Biochemist: What are we starting from?

Structural biologist: The target is a DUF4476 domain-containing protein from Hymenobacter sp. CRA2, possibly just one domain of it.

Target: MRARSFDDQKVVLAKQALAETDINSEDLRRLLSGIDFDRGRLELAKFAYAHVADRHNFYRVYDVFTFDASVREMQQYIEQNRGA

Starting nanobody, numbered sequentially rather than by an antibody scheme: EVQLLESGGGLVQPGGSLRLSCAASGRTSSIRVMGWFRQAPGKGREFVATISWRSGGTYYGDSVKGRFTISRDNSKNTAYLQMNSLRAEDTAVYYCAAIVLFSADSPGGGSSLYWGQGTQVTVSS

Computed backbone of the complex, before any changes:
């Protein structure tokens, strides 16, 4: 699917950038807003979680997701990776 | 914010060479990665190459490895894509991209993915 492929390339680029620096929750939210579909947003958000400096503000990210199921999936990921 | 200005596209014969440039302006100190993607008619956007801005580490798509070289000039805030041994299948619109990440301490925030407008490369006899 063309749209999914385009998100995949954005996610690759963003992951390479995050390997070099931490990010705050608000800036992660802005970065995720550039991804078109929740599948890509979830992939990037899960990867980025270890790089978020202010995790207590992470709830601010949830507004980028189109579907409530995506929010629940991210919350489950955080619970399974507590302390990461 | 960051603006990307692409140049260097054009018409070239198979086996020829072309050099693309992508000049960044604005809050360029927060650029972390720059790169190139391409889109041929009727196809999805394909990864071409990236360069890590601070370290200079480079990554290439399999279809261009050995033929294309990405580089940067930090003094000009510009990334370059040297394209050698060009083939018909390299015909595409080439897009520059940048990832900007601001730390928690940066006023104004603005981490984002930025795209250039695209430049046409046509490889034809």
């Amino acid at each position: 699917m063309r749209a999914r492929s385009f998100d995949d390339q954005k996610v690759v680029l963003a992951k390479q950038a995050l390997a070099e620096t931490d990010i705050n929750s608000e800036d992660l939210r802005r970065l995720l807003s550039g991804i078109d579909f929740d599948r890509g947003r979830l992939e990037l958000a899960k990867f980025a979680y270890a790089h978020v400096a202010d995790r207590h503000n992470f709830y601010r990210v949830y507004d980028v997701f189109t579907f409530d199921a995506s929010v629940r999936e991210m919350q489950q990921y955080i619970e399974q990776n507590r302390g990461a | 914010e960051v603006q990307l200005l692409e140049s260097g596209g054009g018409l070239v014969q198979p086996g020829g060479s072309l050099r693309l440039s992508c000049a960044a302006s604005g809050r360029t100190s927060s650029i972390r990665v720059m790169g190139w993607f391409r889109q041929a008619p009727g196809k999805g956007r394909e990864f071409v190459a990236t360069i890590s801005w601070r370290s200079g580490g480079t990554y290439y798509g399999d279809s261009v490895k050995g033929r294309f070289t990405i580089s940067r000039d930090n003094s000009k805030n510009t990334a370059y894509l040297q394209m050698n041994s060009l083939r018909a299948e390299d015909t595409a619109v080439y897009y520059c991209a940048a990832i900007v990440l601001f730390s928690a301490d940066s006023p104004g925030g603005g981490s984002s993915l930025y795209w250039g407008q695209g430049t046409q490369v046509t490889v034809s006899s």

Structures and outcomes alike come from computation, not from an assay. The nanobody lies along a helical stretch of the target. Its framework covers target F6, Q9 and L13, CDR1 and CDR2 gather around Q16 to T21, and CDR3 reaches from K10 across to D27.

Biochemist: The first trial is T50K, in the binder's CDR2. What does the threonine do?

Structural biologist: It rests against target Q16 and hydrogen-bonds to it. With lysine, predicted binding is reduced, and no reliable pose emerges. A long, charged chain probably cannot fit where a short hydroxyl-bearing one does. The starting design remains the parent, the best so far, on which each trial builds.

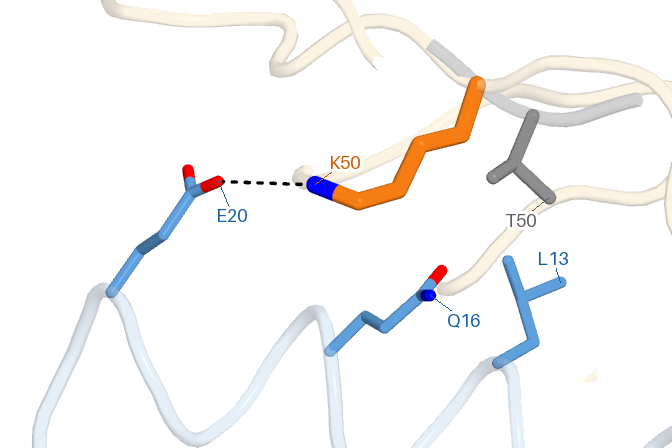
T50K near target L13, Q16 and E20, with the old side chain gray, the new one orange and target residues blue. Throughout, dashed lines are the polar contacts of just the one model drawn; the description keeps to bonds found in a majority of the models.

Biochemist: What about F102R in CDR3?

Structural biologist: F102 only grazes target D22 and D27. Predicted binding is essentially unchanged, so the parent stays. Arginine merely brushes D27, forming no salt bridge despite the opposite charges.

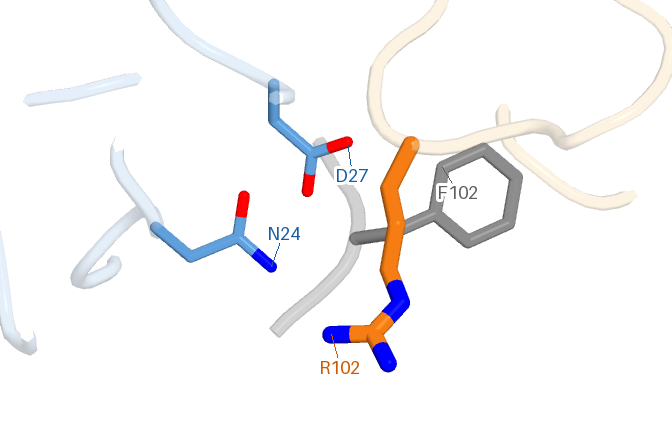
F102R with target N24 and D27.

Biochemist: And I99N with L113D, both in CDR3?

Structural biologist: I99 sits on target L13, A14 and A17, and L113 on K10 and L13. This variant is predicted to bind worse, with an uncertain placement. Burying polar groups against a mostly nonpolar surface is probably costly, though either replacement could be responsible.

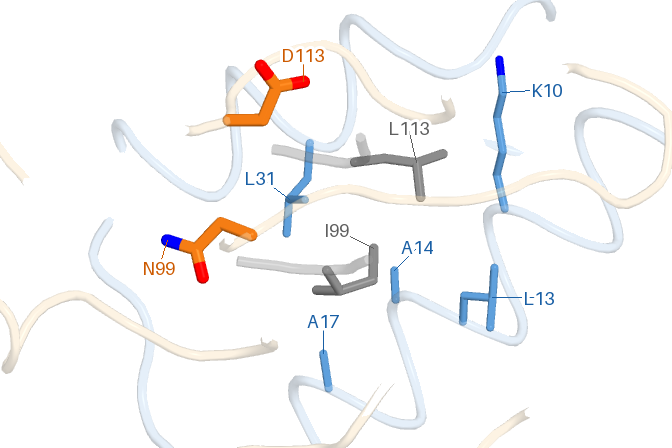
I99N and L113D with target K10, L13, A14, A17 and L31.

Biochemist: Y59L in CDR2 with A104L in CDR3?

Structural biologist: Y59 leans on target Q16, and A104 on N24. Predicted binding is about the same, and neither is kept. L59 hardly reaches Q16, while L104 still meets N24, so the larger side chain finds no new partner.

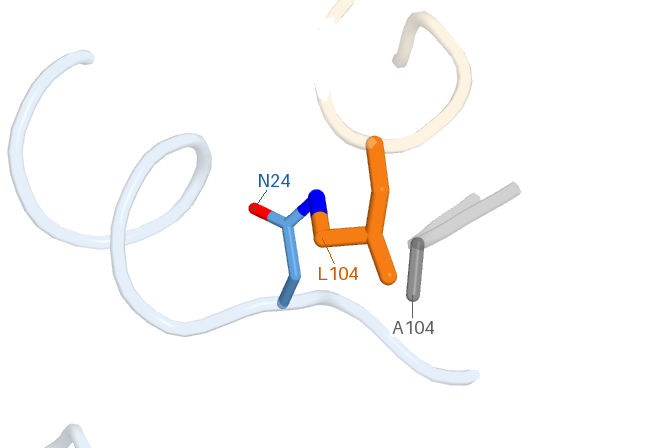
A104L beside target N24.

Biochemist: What happens with L113W?

Structural biologist: The leucine covers target K10 and L13. Tryptophan is expected to enhance affinity, and this becomes the parent. W113 contacts K10, A14, L31, G34 and I35, and hydrogen-bonds to the L31 backbone. Its broad ring seems to bridge two helical segments, where small A14 and G34 leave room. Framework F47 also gains contact with target Q9 and L13.

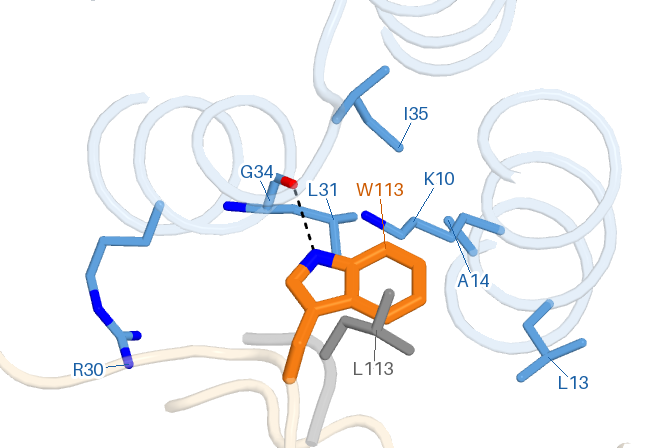
L113W among target K10, L13, A14, R30, L31, G34 and I35.

Biochemist: Next, R54Y in CDR2 with W113G?

Structural biologist: R54 just skims target E20, while W113 makes the contacts I described. Predicted binding is greatly reduced, and the complex has no dependable arrangement. Removing the whole ring is the likelier cause, although R54Y is not tested separately.

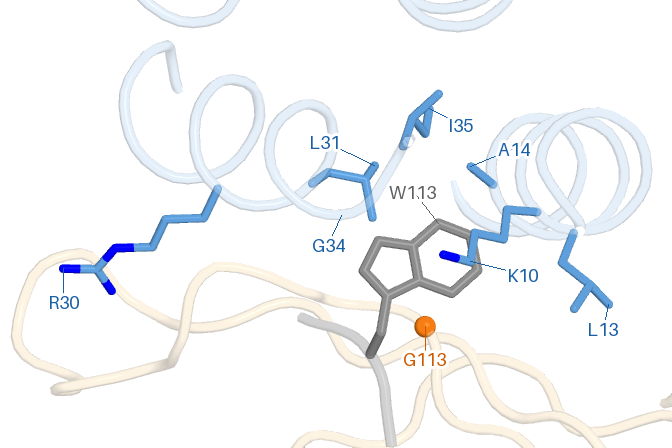
W113G with target K10, L13, A14, R30, L31, G34 and I35.

Biochemist: And W113R alone?

Structural biologist: It replaces the same ring, lodged between target K10 and L31. The design is predicted to bind far worse, again without a trustworthy pose. Size alone seems insufficient: arginine brings positive charge to a largely nonpolar site beside a lysine.

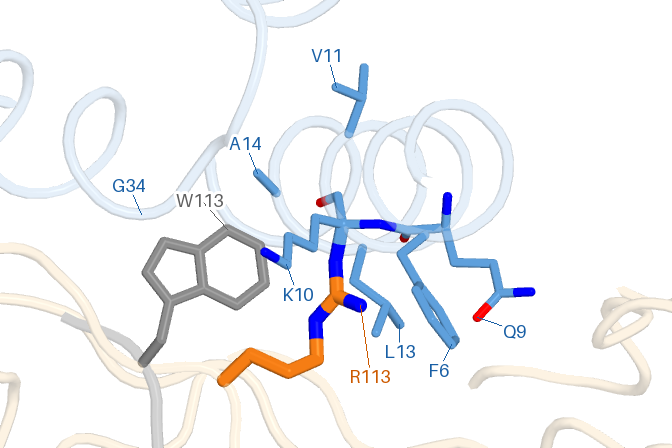
W113R with target F6, Q9, K10, V11, L13, A14 and G34.

Biochemist: How about L101P with W113L?

Structural biologist: In this parent, CDR3's L101 lies against target A17, I23 and L31, the last shared with W113. The pair is expected to reduce affinity sharply, and the pose is unresolved. Returning to leucine gives up the tryptophan's reach, and proline may also distort the loop.

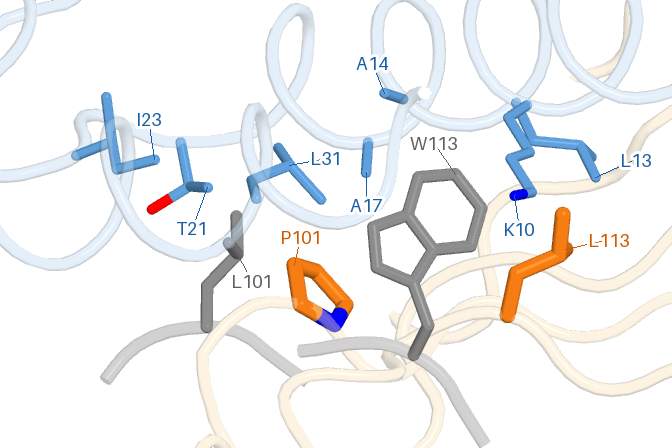
W113L and L101P with target K10, L13, A14, A17, T21, I23 and L31.

Biochemist: What does L101V do by itself?

Structural biologist: It shortens the side chain touching target A17, I23 and L31. Predicted binding is reduced. Valine keeps only I23, apparently lacking the length to span the patch.

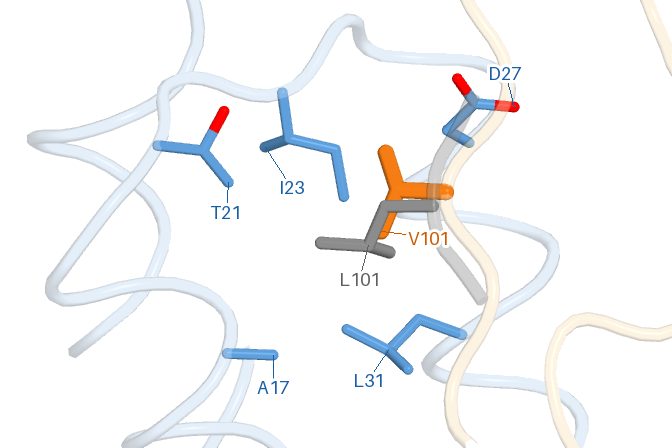
L101V with target A17, T21, I23, D27 and L31.

Biochemist: And A104L on its own?

Structural biologist: A104 now hydrogen-bonds to target N24 through its backbone. Predicted binding is little changed, and the parent stands. Leucine makes no lasting target contact, suggesting that the bond contributes little.

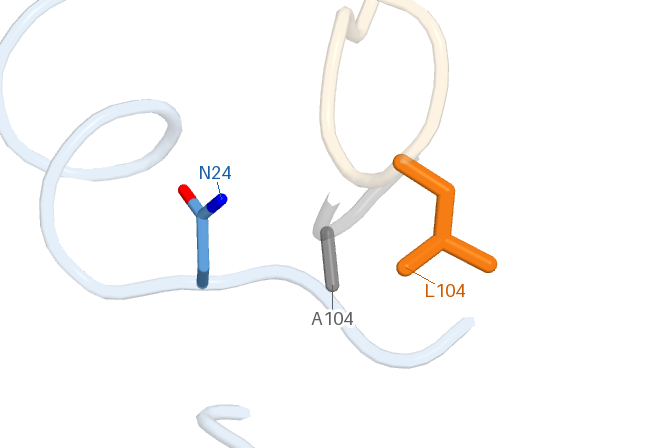
A104L next to target N24.

Biochemist: L101I with S112Y, also in CDR3?

Structural biologist: L101 has its three partners, and S112 touches target L31. This combination is predicted to bind worse. Yet I101 meets A17, L18 and I23, while Y112 lies on D27 and R30 and hydrogen-bonds to D27. Both lose L31, which might matter, but I cannot separate their effects.

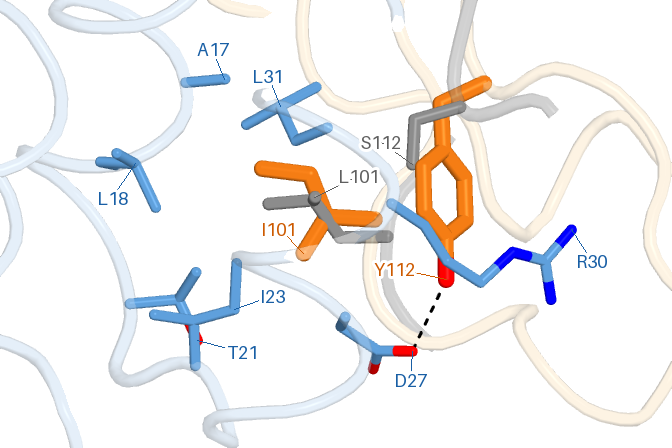
L101I and S112Y with target A17, L18, T21, I23, D27, R30 and L31.

Biochemist: What about F102R with S112L?

Structural biologist: Here F102 rests on target R30, and S112 on L31. Predicted binding holds level, so neither carries forward. R102 grazes D27, and L112 meets D27 and R30. Binder I99 picks up L31 while L101 loses it and I23, so gains and losses may cancel.

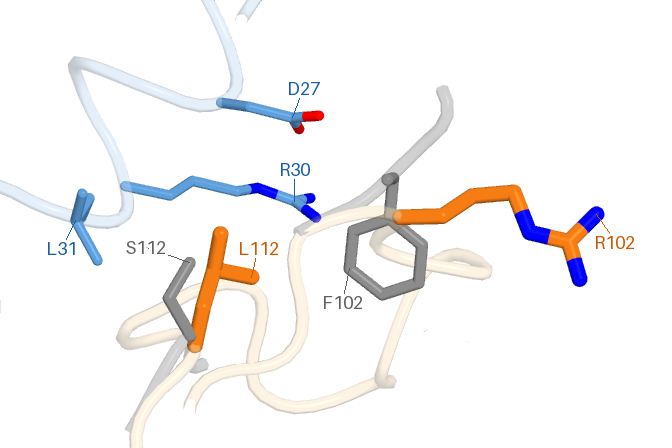
S112L and F102R with target D27, R30 and L31.

Biochemist: Then G57N in CDR2 with A104G?

Structural biologist: G57 scarcely touches target Q16, and A104 has its backbone bond to N24. Predicted binding is improved, and both enter the parent. The new residues make only glancing contacts, N57 with Q16 and G104 with N24 and D27, but binder S103 gains a backbone hydrogen bond to D27. Glycine may let the loop settle differently, though neither replacement is isolated.

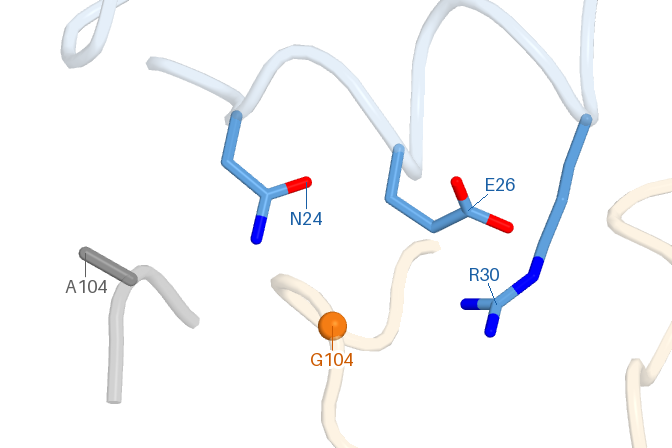
A104G with target N24, E26 and R30, the old binder laid onto the new pose.

Biochemist: R32A in CDR1 with S106K in CDR3?

Structural biologist: R32 touches target A17, and the S106 backbone hydrogen-bonds to R30. No clear change in affinity is expected, and the parent is retained. Alanine still reaches A17, so the long arginine seems dispensable, while K106 has no persistent partner.

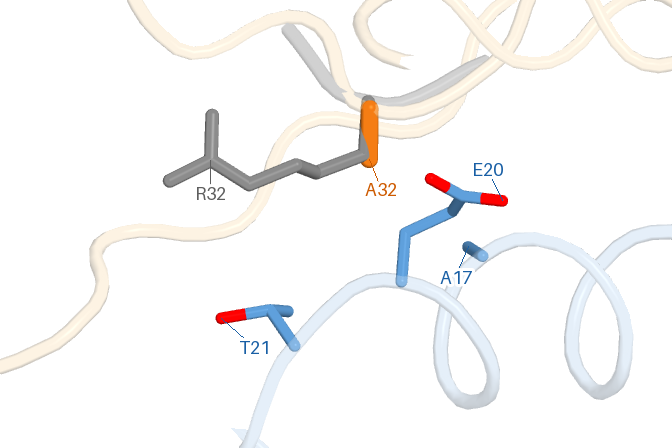
R32A with target A17, E20 and T21.

Biochemist: And Y59T with W113I?

Structural biologist: Y59 lies on target Q16, while W113 covers K10, L13, A14, L31 and G34 and bonds to the L31 backbone. The variant is predicted to bind worse. T59 gains a hydrogen bond to Q16, but I113 keeps only K10 and L31, without the backbone bond. That smaller footprint is the likely cause.

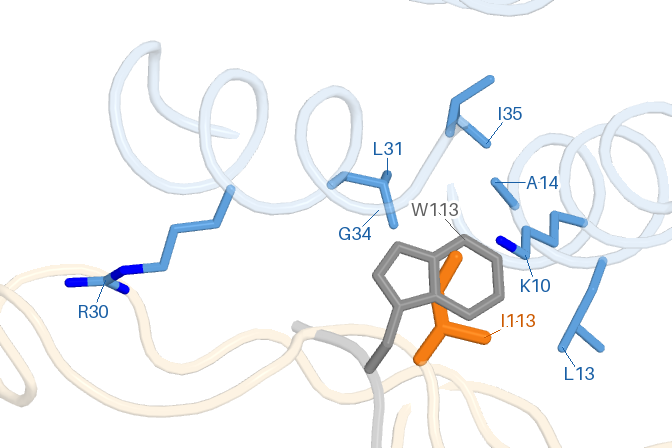
W113I with target K10, L13, A14, R30, L31, G34 and I35.

Biochemist: What about I99G?

Structural biologist: I99 currently sits on target L13 and A17. Glycine is expected to reduce affinity. It holds no stable contact, and binder R32 and V33 also lose A17, so the isoleucine may support neighbouring contacts as well as its own.

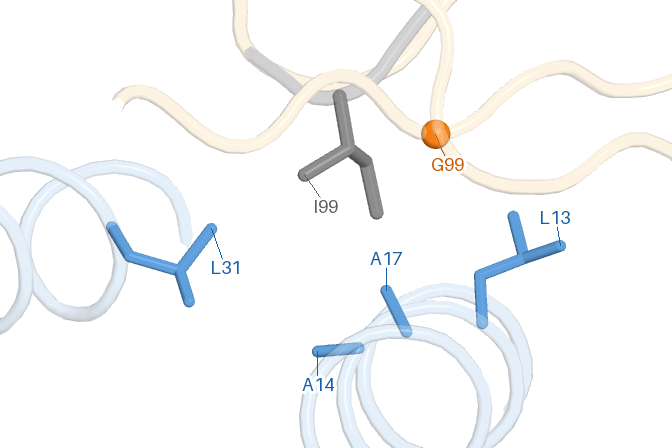
I99G with target L13, A14, A17 and L31.

Biochemist: And I99F with F102Y?

Structural biologist: I99 has those same two partners, and the F102 backbone hydrogen-bonds to target D27. This design is predicted to bind far better, and both are kept. F99 spreads over L13, A14, A17 and L31, whereas Y102 only skims D27. Binder N57 gains a hydrogen bond to E20, and the G104 backbone one to D27. Fuller filling of the nonpolar patch by F99 is plausible, but the pair is only tested together.

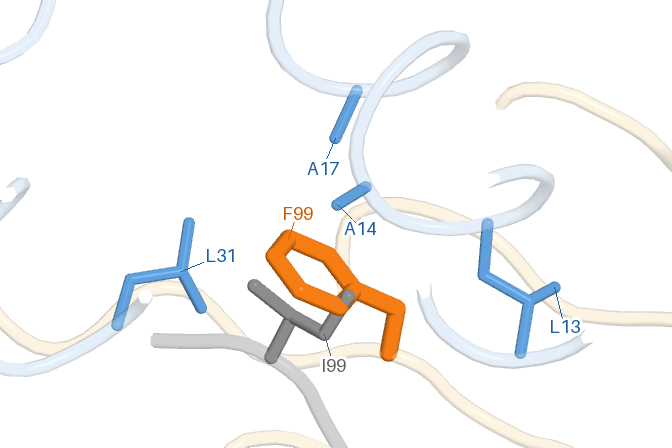
I99F with target L13, A14, A17 and L31.

Biochemist: Which design is best overall?

Structural biologist: That one, carrying G57N, I99F, F102Y, A104G and L113W. It is predicted to bind far better than the start, with a confidently modelled interface.

Final nanobody: EVQLLESGGGLVQPGGSLRLSCAASGRTSSIRVMGWFRQAPGKGREFVATISWRSGNTYYGDSVKGRFTISRDNSKNTAYLQMNSLRAEDTAVYYCAAFVLYSGDSPGGGSSWYWGQGTQVTVSS

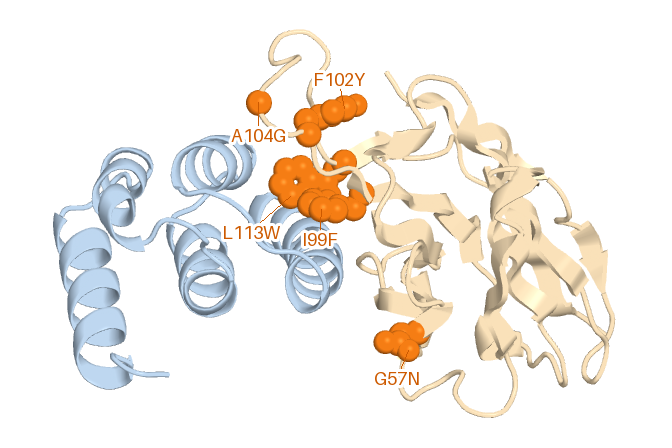
The final complex, target pale blue and binder pale orange, with side chains that differ from the start as orange spheres.

Biochemist: So what does this target want from a binder?

Structural biologist: The predictions favor large nonpolar side chains over target L13, A14, A17, L31, G34 and I35. Tryptophan at binder 113 has the clearest support, offering both a broad ring and a hydrogen-bond donor. Phenylalanine appears to suit 99, and leucine is preferred to valine at 101.

Around that core, binder F37, R45, F47 and W115 cover target F6, Q9, V12 and L13, and V33 covers Q16 and A17. Small polar residues at binder 50, 52, 55 and 57 hydrogen-bond to target Q16 and E20. Positions 32, 102, 104 and 106 seem more tolerant.

The predictions argue against lysine at 50, against shrinking 99, 101 or 113, and against charge at 113. Adding bulk or positive charge along the CDR3 edge near target D27 brings no predicted gain.